Designing a minibinder against a jasmonate-induced protein from Diospyros lotus

The starting design was a 68-residue minibinder, two helices joined by a loop, lying across the strands and neighbouring loops of the 23 kDa jasmonate-induced protein-like target from Diospyros lotus. All structures and binding effects here were computed, so however believable, they remain unmeasured predictions.

Target sequence (possibly one domain of the protein): MVGQIVSSICQIHDKTGCTLTWVRFHDYNGKNNLIKYPMEIPSGQWAMFEHSGDPGFPSESVGAVVYRCTNPDGEECDWMMLWSNKYGETTNKVNTEIRAKGGFDNAVWPHIRARSHTNHSEAELEKWKASVDVVPNNACNVFATFQGIIQPN

Starting binder: DYEEEFEEVRKEFNKALKKMKKMAYRLAKRRKNGKDNDIIVKTTPEENREFEKFNRVFRRYLSFLRRR

The two are predicted to dock like this:
């Protein structure tokens, strides 16, 4: 059997009323695949990207992406979505947080991963709320689909 | 009976995901041909409806997974 490479399909639904703009990503294991992180996600639209684990034993696809929302009033936030898909684990894990602009710097990433425990995560900050969910595509978690939603609170 | 219904929901999800992946690859190809490798081409209303159909199937499957 050729190495078991895990794949994460990630979707975002922007329900904020604003265009989300890409800020950064962080890879714990694996990398962005063919469908790249969108630089902008207009209000009301869905977007999709792919992330894949490296070949190995076990293969892991674990990463995070940060998008910025700016309200018409000039209020800004950064929203983070984390996905974790590891071959052979019984539970895919997620985390989401909303912070003030710039709040997802290089120092936070270990803490962010440490807070990923279940297949559902929610966040709220002032006028925003977000959630991230995951379903596996098969019993061995080789493929998993993650969906993040951010909207007015 | 639960196991039978669960398998039906799982099959429906996998079928919907295949359609969604085909659309996603077409969108990725459209971006490349537009000379903008890092920006997703805005989706049409029809494409957004396909995302919404997938979302309904995703949520139904998620509901089944969480009933345990």
């Amino acid at each position: 059997m050729v190495g078991q490479i895990v794949s994460s399909i990630c979707q975002i639904h922007d329900k904020t009323g604003c265009t989300l703009t890409w800020v950064r990503f962080h890879d714990y294991n694996g990398k962005n695949n063919l469908i790249k992180y969108p630089m902008e996600i207009p209000s009301g639209q869905w977007a999709m990207f792919e992330h894949s684990g490296d070949p190995g034993f076990p293969s892991e696809s674990v990463g995070a992406v940060v998008y910025r929302c700016t309200n018409p009033d000039g209020e800004e936030c950064d929203w983070m979505m984390l996905w974790s898909n590891k071959y052979g684990e019984t539970t895919n894990k997620v985390n989401t947080e909303i912070r003030a602009k710039g709040g997802f710097d290089n120092a936070v990433w270990p803490h962010i991963r440490a807070r990923s425990h279940t297949n559902h995560s929610e966040a709220e900050l002032e006028k925003w709320k977000a959630s991230v969910d995951v379903v596996p595509n098969n019993a061995c978690n080789v493929f998993a689909t993650f969906q993040g939603i951010i909207q007015p609170n | 009976d639960y196991e039978e219904e669960f398998e039906e929901v799982r099959k429906e999800f996998n079928k919907a995901l295949k359609k969604m992946k085909k659309m996603a690859y077409r969108l990725a190809k459209r971006r490349k041909n537009g000379k903008d490798n890092d920006i997703i081409v805005k989706t049409t209303p029809e494409e957004n409806r396909e995302f919404e159909k997938f979302n309904r199937v995703f949520r139904r499957y998620l509901s089944f997974l969480r009933r345990r």

The first helix rested on target Leu34, Ile35 and Met48. The second ran from target Trp46 past Thr145 and Gln147 to Asp133 and Val135. Each trial was compared with the reference, the best design up to that point, initially this one.

Trial 1 combined R31E, Y61D and L62V, and predicted affinity fell sharply. Binder Tyr61 had packed against target Val135, whereas aspartate made no lasting contact. Valine at 62 kept Val135 but no longer reached Asp133, and position 31 lost its faint contacts. Removing nonpolar cover from around Val135 was a plausible cause.

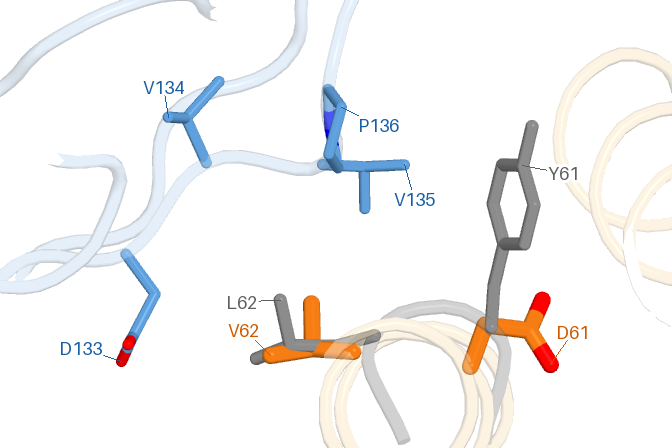
L62V and Y61D near target Asp133 and Val135, with old side chains gray, new ones orange and target residues blue. Dashes in these pictures mark polar contacts in a single prediction; the text follows the consensus of the predictions, so the two can differ.

Trial 2, with A24P, F54S and R59E, was far less likely to bind, by the model. It could not be placed reliably on the target, so only the old contacts offered clues. Proline probably disturbed the first helix over target Met48, serine removed a ring from Gln11 and Thr145, and glutamate put a negative charge where arginine had paired with Asp133.

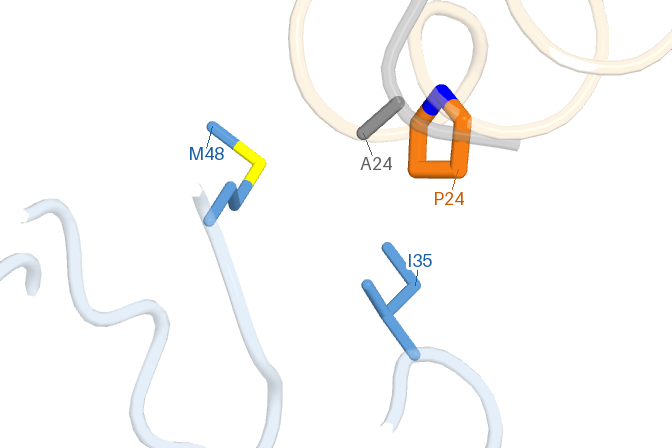
A24P beside target Ile35 and Met48, with the variant laid onto the earlier design's pose.

The substitutions Y25K, T43A and R59M in trial 3 weakened the modelled interaction. Binder Tyr25 had packed on target Leu34 and Ile35 and hydrogen-bonded to Glu50, none of which lysine maintained. Methionine at 59 gave up the salt bridge to Asp133 and the hydrogen bond to Gln147. Position 43 had only grazed the target, so the other changes were likelier causes.

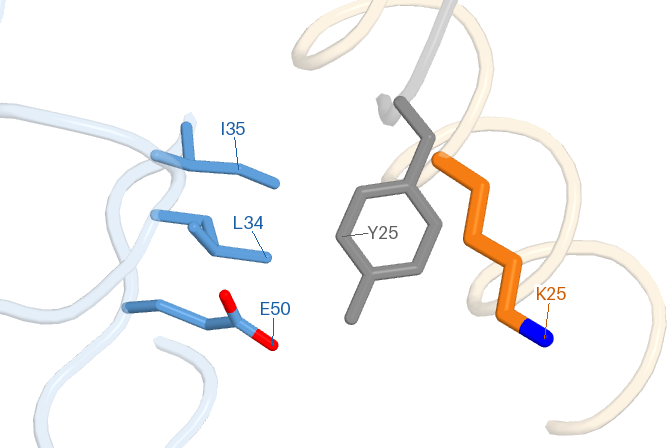
Y25K with target Leu34, Ile35 and Glu50.

Trial 4 paired A24V with K42L and was predicted to be deleterious. Valine added target Ile35 to the existing Met48 contact, and leucine lay against Pro42 as lysine had. These contacts did not explain the decline, although valine is generally a poorer helix former than alanine.

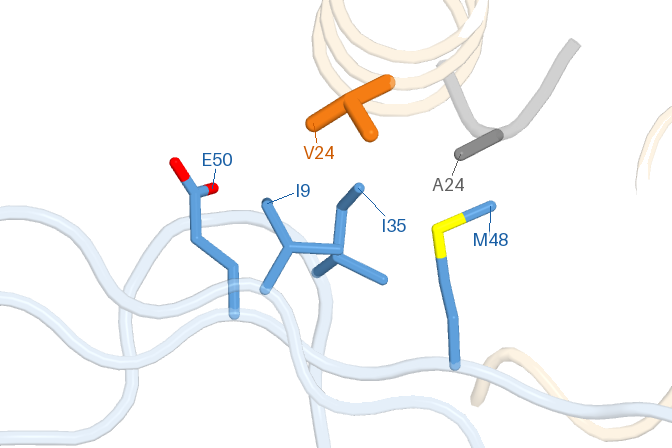
A24V near target Ile35 and Met48.

With I39T and F58L in trial 5, predicted affinity dropped. Binder Phe58 had spanned target Asp133, Val135, Thr145 and Gln147, while leucine reached only Gln147, suggesting that this patch needed a broad side chain. Threonine in the binder loop also lost touch with target Met39.

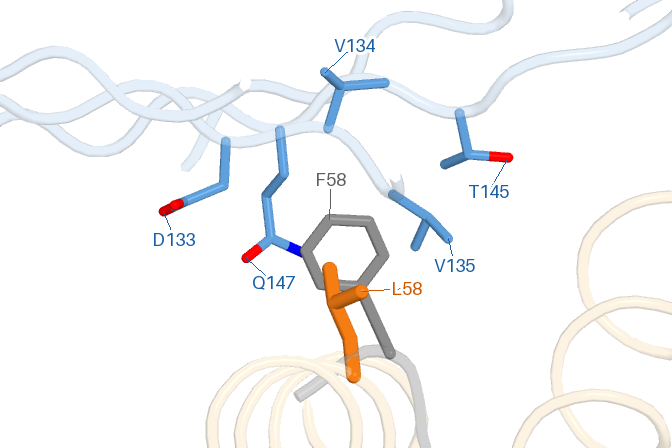
F58L among target Asp133, Val135, Thr145 and Gln147.

Trial 6 introduced M20I, T43D and L62V, and the modelled interaction got weaker. Isoleucine still packed on target Met48, and aspartate at 43 remained marginal. The shorter valine again lost Asp133, and binder Phe51 slipped off target Gln11.

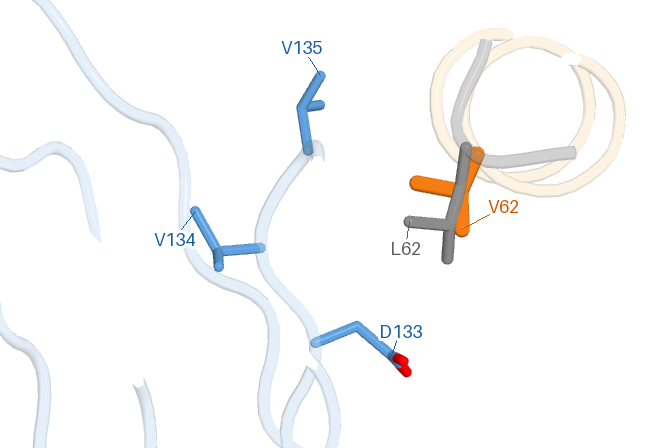
L62V beside target Asp133 and Val135.

In trial 7, F13Y, L27M, F51M and N55H raised predicted affinity, and this design became the reference. Methionine at 27 reached target Ile35 and Met48, where leucine had made no lasting contact. Methionine at 51 kept Gln11, Trp46 and Met48 and added Ala47. Histidine preserved the packing on Trp46 and the hydrogen bond to Gln147, while tyrosine at 13 kept Val135 but lost Asn137. The flexible methionines may have fitted the surface better, though no substitution was tested alone.

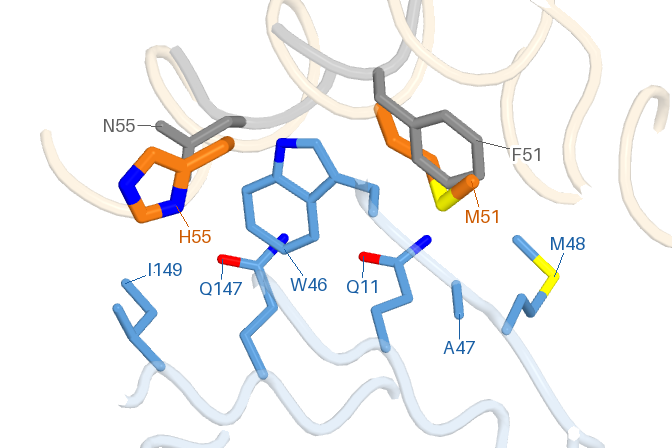
F51M and N55H near target Gln11, Trp46, Met48 and Gln147.

Trial 8 brought A24M, A28V, E52L and F54T, which were predicted to be strongly deleterious. Methionine at 24 gained broad contact, including target Ile9, Ile35 and Phe143, and valine at 28 kept alanine's partners. On the second helix, however, leucine lost the hydrogen bond to target Trp46 and threonine lost the packing on Thr145. Those losses may have outweighed the added contact.

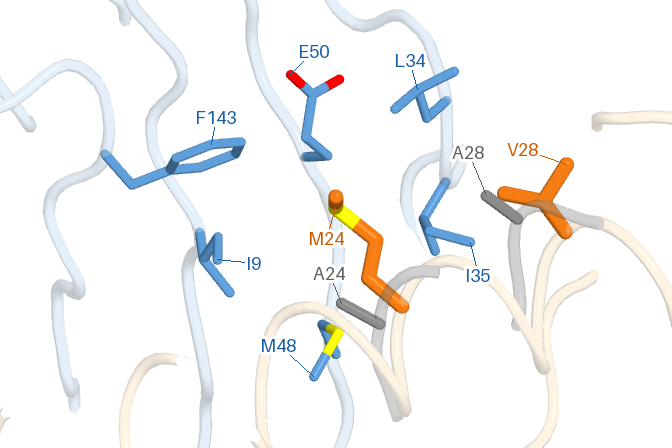
A24M and A28V near target Ile9, Leu34, Ile35 and Phe143.

K21M, A24Y and R31Q made trial 9 more likely to bind, by the model, and all were carried forward. Alanine at 24 had only brushed the target, whereas tyrosine packed on Ile9, Ile35, Met48 and Glu50. Methionine at 21 added Ile9 to its Phe143 contact, and glutamine at 31 packed on Ile35 and Lys36 and hydrogen-bonded to the Lys36 backbone. Fuller coverage of this largely nonpolar patch seemed to compensate for losing the salt bridge from binder Arg59 to target Asp133.

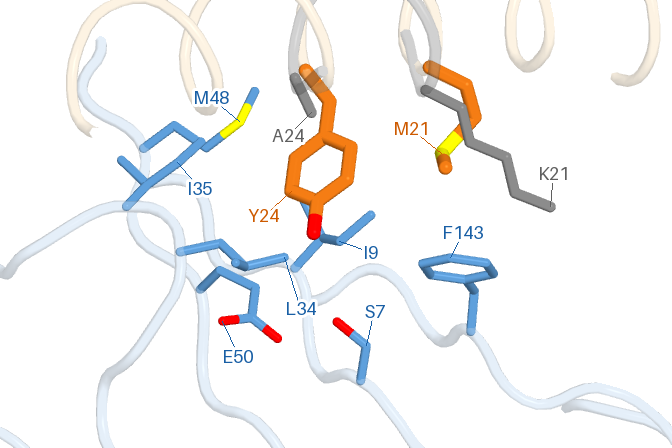
A24Y and K21M near target Ile9, Ile35, Met48 and Phe143.

Trial 10 tested Y24F, Y25R, I39Y and E52D, with a predicted effect close to neutral. Phenylalanine kept tyrosine's partners and added target Leu34, suggesting that the ring mattered more than the hydroxyl. Aspartate preserved the hydrogen bond to Trp46, and binder positions 25 and 39 by now had little contact to lose. The reference stayed as it was.

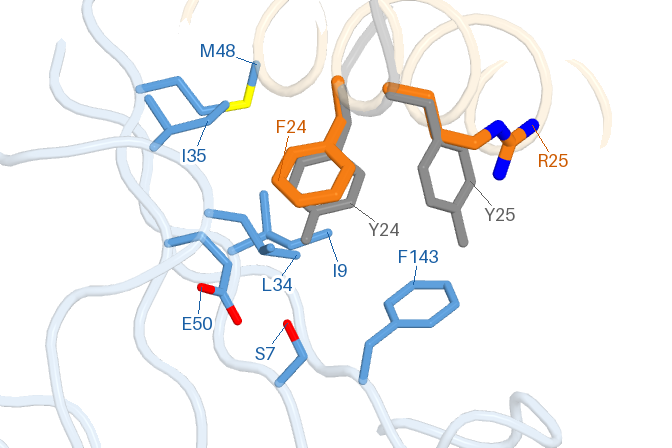
Y24F and Y25R near target Ile9, Leu34, Ile35 and Met48.

After A28I, I40R, N48F and R66S in trial 11, predicted affinity hardly moved, and none was kept. Isoleucine added target Leu34, position 40 stayed out of contact, and phenylalanine exchanged a hydrogen bond to the Trp46 backbone for packing on that residue. Serine abandoned all of binder Arg66's contacts with target Asn119, His120 and Asp133. Either these were worth little or the new packing offset them.

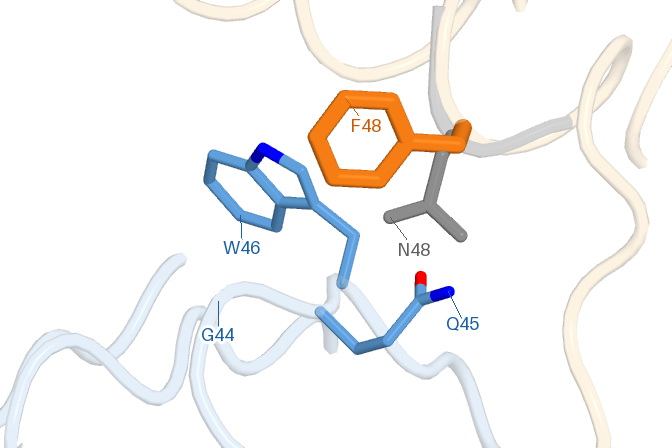
N48F beside target Gln45 and Trp46.

Trial 12 joined M51S to R66Y and was less likely to bind, by the model. Serine hydrogen-bonded to target Gln11 and still touched Trp46, but left Ala47 and Met48. Tyrosine lost the Asp133 salt bridge while contacting Asn119, Val134 and Pro136. Since removing binder Arg66 had just been tolerated, the lost bulk at 51 was the likelier cause.

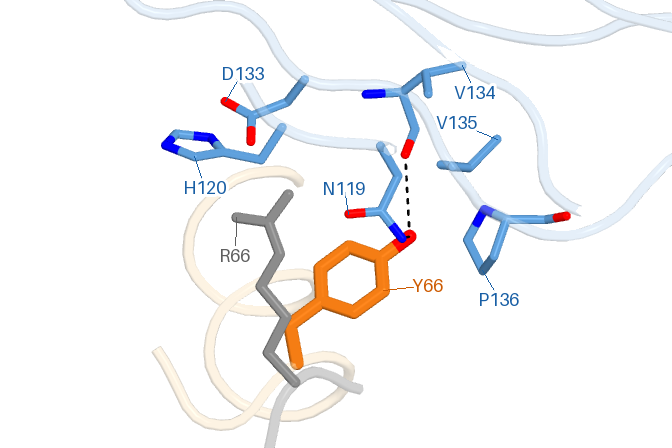
R66Y near target Asn119, Asp133, Val134 and Pro136.

A28V and L65R, in trial 13, left the modelled interaction essentially unchanged and were not adopted. Valine added target Leu34, and arginine packed on Pro136 as leucine had, presumably through the nonpolar part of its chain.

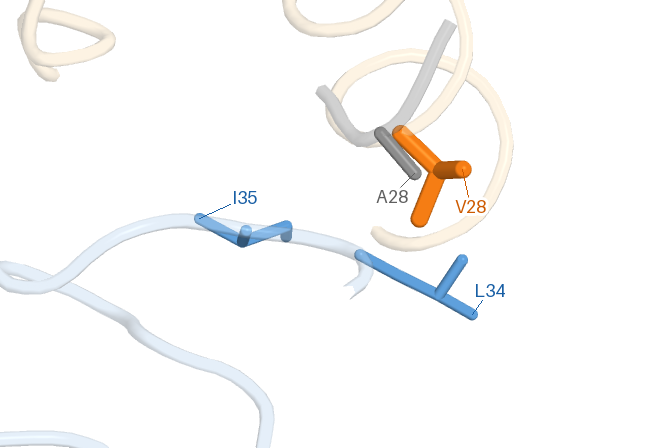
A28V against target Leu34 and Ile35.

Trial 14 made E52S, F54R and L62V, and predicted affinity fell steeply. Serine kept the hydrogen bond to target Trp46, but arginine lost the packing on Thr145 and valine again lost Asp133. Every replacement of binder Phe54 had accompanied a large decline, which suggested an important ring despite its modest contact.

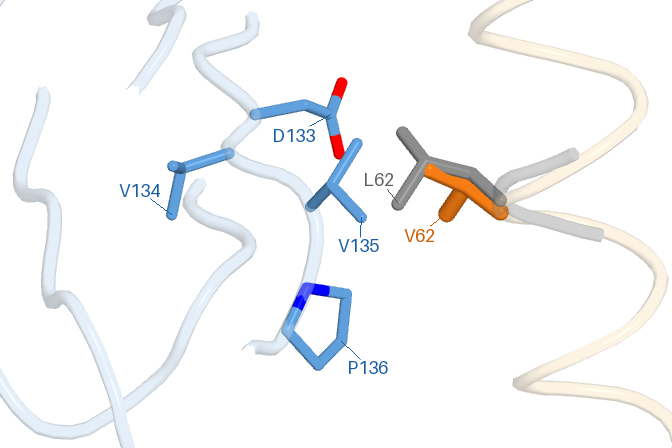
L62V near target Asp133 and Val135.

In trial 15, N48D and L62R were predicted to be neutral, so the reference stood. Aspartate kept the hydrogen bond to the target's Trp46 backbone but stopped packing on Gln45. Arginine at 62 packed on Asp133 and formed a salt bridge with it, while binder Arg66 lost Asn119 and His120. Taken with the valine results, this suggested that position 62 needed reach more than hydrophobicity.

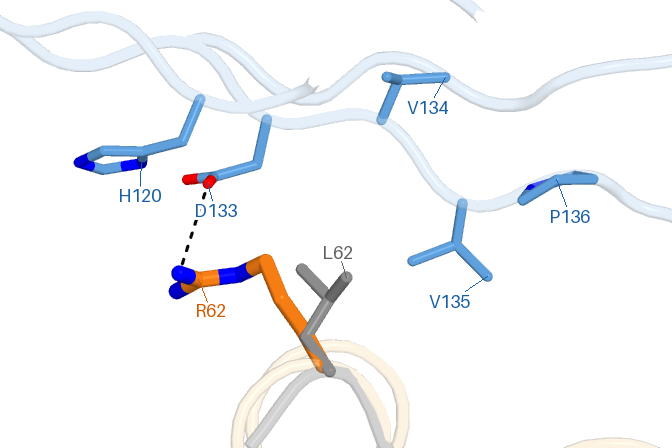
L62R near target His120 and Asp133.

Trial 16 changed the binder loop with N37P and I40A, and the modelled interaction got stronger, making this the new reference. Neither old residue had held a lasting contact in the previous reference. Alanine now packed on target Lys36 and Pro38, proline grazed Lys36, and binder Met23 and Met27 picked up target Met48 and Ile35, respectively. A stiffer, less bulky loop may have settled closer.

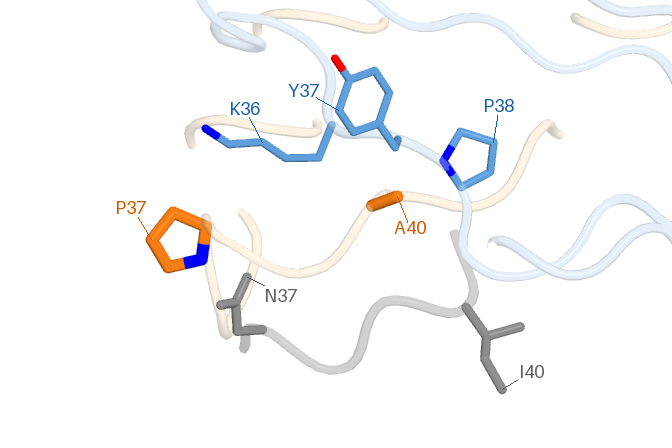
I40A and N37P near target Lys36 and Pro38, with the old binder laid onto the new pose.

M27G, E52D and F58H in trial 17 made the modelled interaction much weaker. Glycine gave up target Ile35 and Met48 and may have loosened the helix, as binder Met23 and Gln31 also lost contacts. Histidine gained a hydrogen bond to target Gln147 but left Asp133 and Val134. Aspartate at 52, tolerated earlier, kept its bond to Trp46.

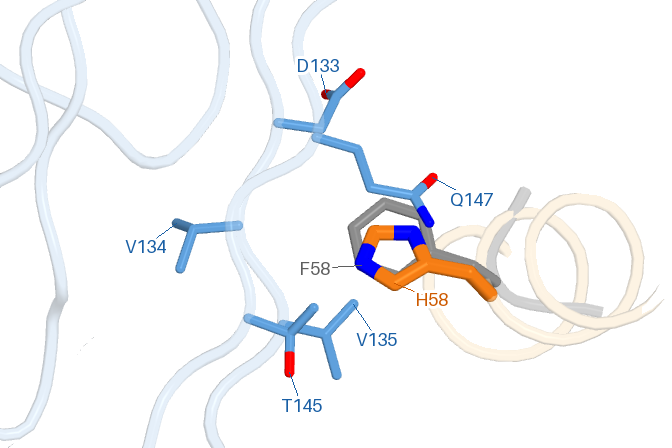
F58H among target Asp133, Val134, Val135 and Gln147.

Trial 18 carried M23Y, A40Y, H55I and F58H and was much less likely to bind, by the model. No dependable bound arrangement emerged, leaving the cause uncertain. Tyrosine might have crowded the snug loop contact with target Lys36 and Pro38, isoleucine could not supply a side-chain hydrogen bond to Gln147, and binder Phe58 was again missing.

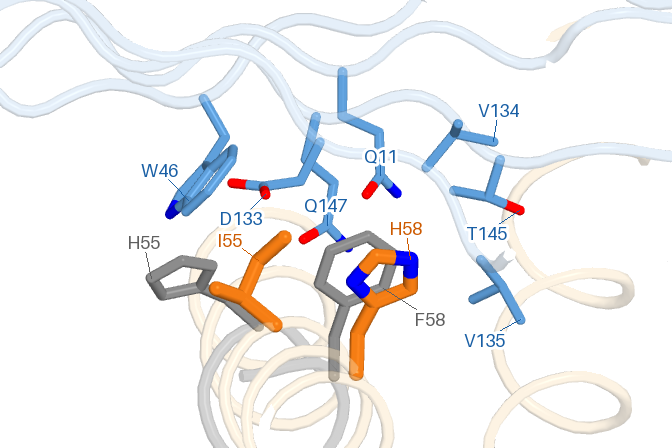
F58H and H55I near target Trp46, Val135 and Gln147.

For trial 19, M51H and H55N lowered predicted affinity greatly. Histidine at 51 kept only target Trp46, losing Gln11, Ala47 and Met48, and the binder shifted position. Asparagine at 55 retained the hydrogen bond to Gln147 but not the packing on it. As with serine, a polar residue at 51 seemed a poor match.

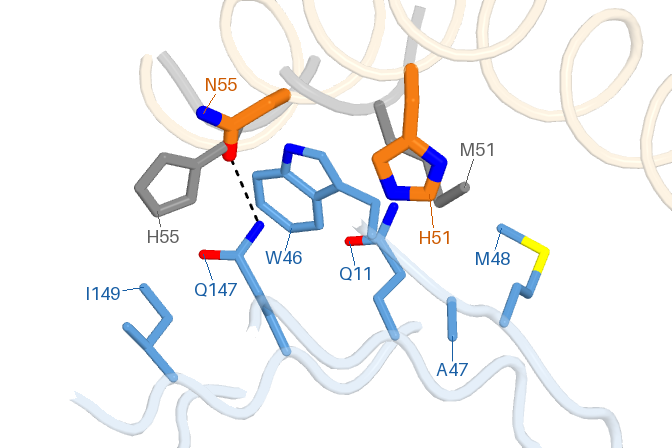
M51H and H55N near target Gln11, Trp46, Met48 and Gln147.

The best design was that of trial 16, which accumulated the substitutions of trials 7, 9 and 16. Its interface was modelled with confidence, and its predicted affinity was far above that of the start.

Final binder: DYEEEFEEVRKEYNKALKKMMKMYYRMAKRQKNGKDPDIAVKTTPEENREMEKFHRVFRRYLSFLRRR

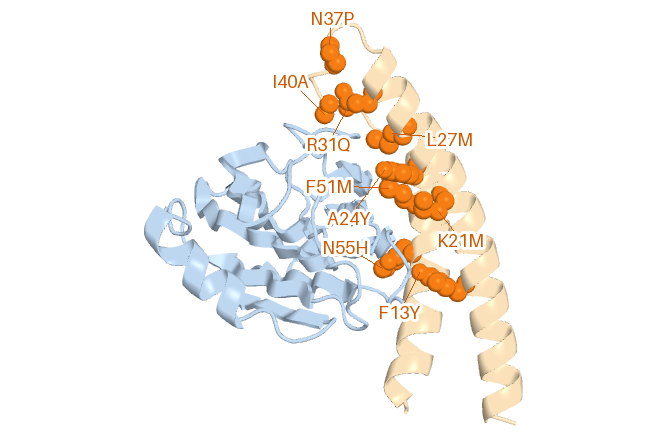
The final complex, with the target pale blue, the binder pale orange and side chains that differ from the start as orange spheres.

Because substitutions came in groups, the preferences at individual positions were inferences. On the binder's first helix, the predictions favored an aromatic ring at 24, methionines at 21 and 27, and glutamine at 31, together covering target Ile9, Ile35, Lys36, Met48 and Phe143. In the loop they favored proline at 37 with a small residue at 40.

On the second helix, they favored methionine at 51 against target Trp46 and Met48, a hydrogen-bonding residue such as histidine at 55 for Gln147, and phenylalanines at 54 and 58 over Thr145 and the Asp133 to Val135 stretch. Tyrosine at 61 and leucine or arginine at 62 completed that patch, while binder positions 28, 48, 65 and 66 appeared more forgiving. The predictions argued against proline or glycine within the first helix, polar residues at 51, valine at 62, and replacing either Phe54 or Phe58, even when the change added a hydrogen bond.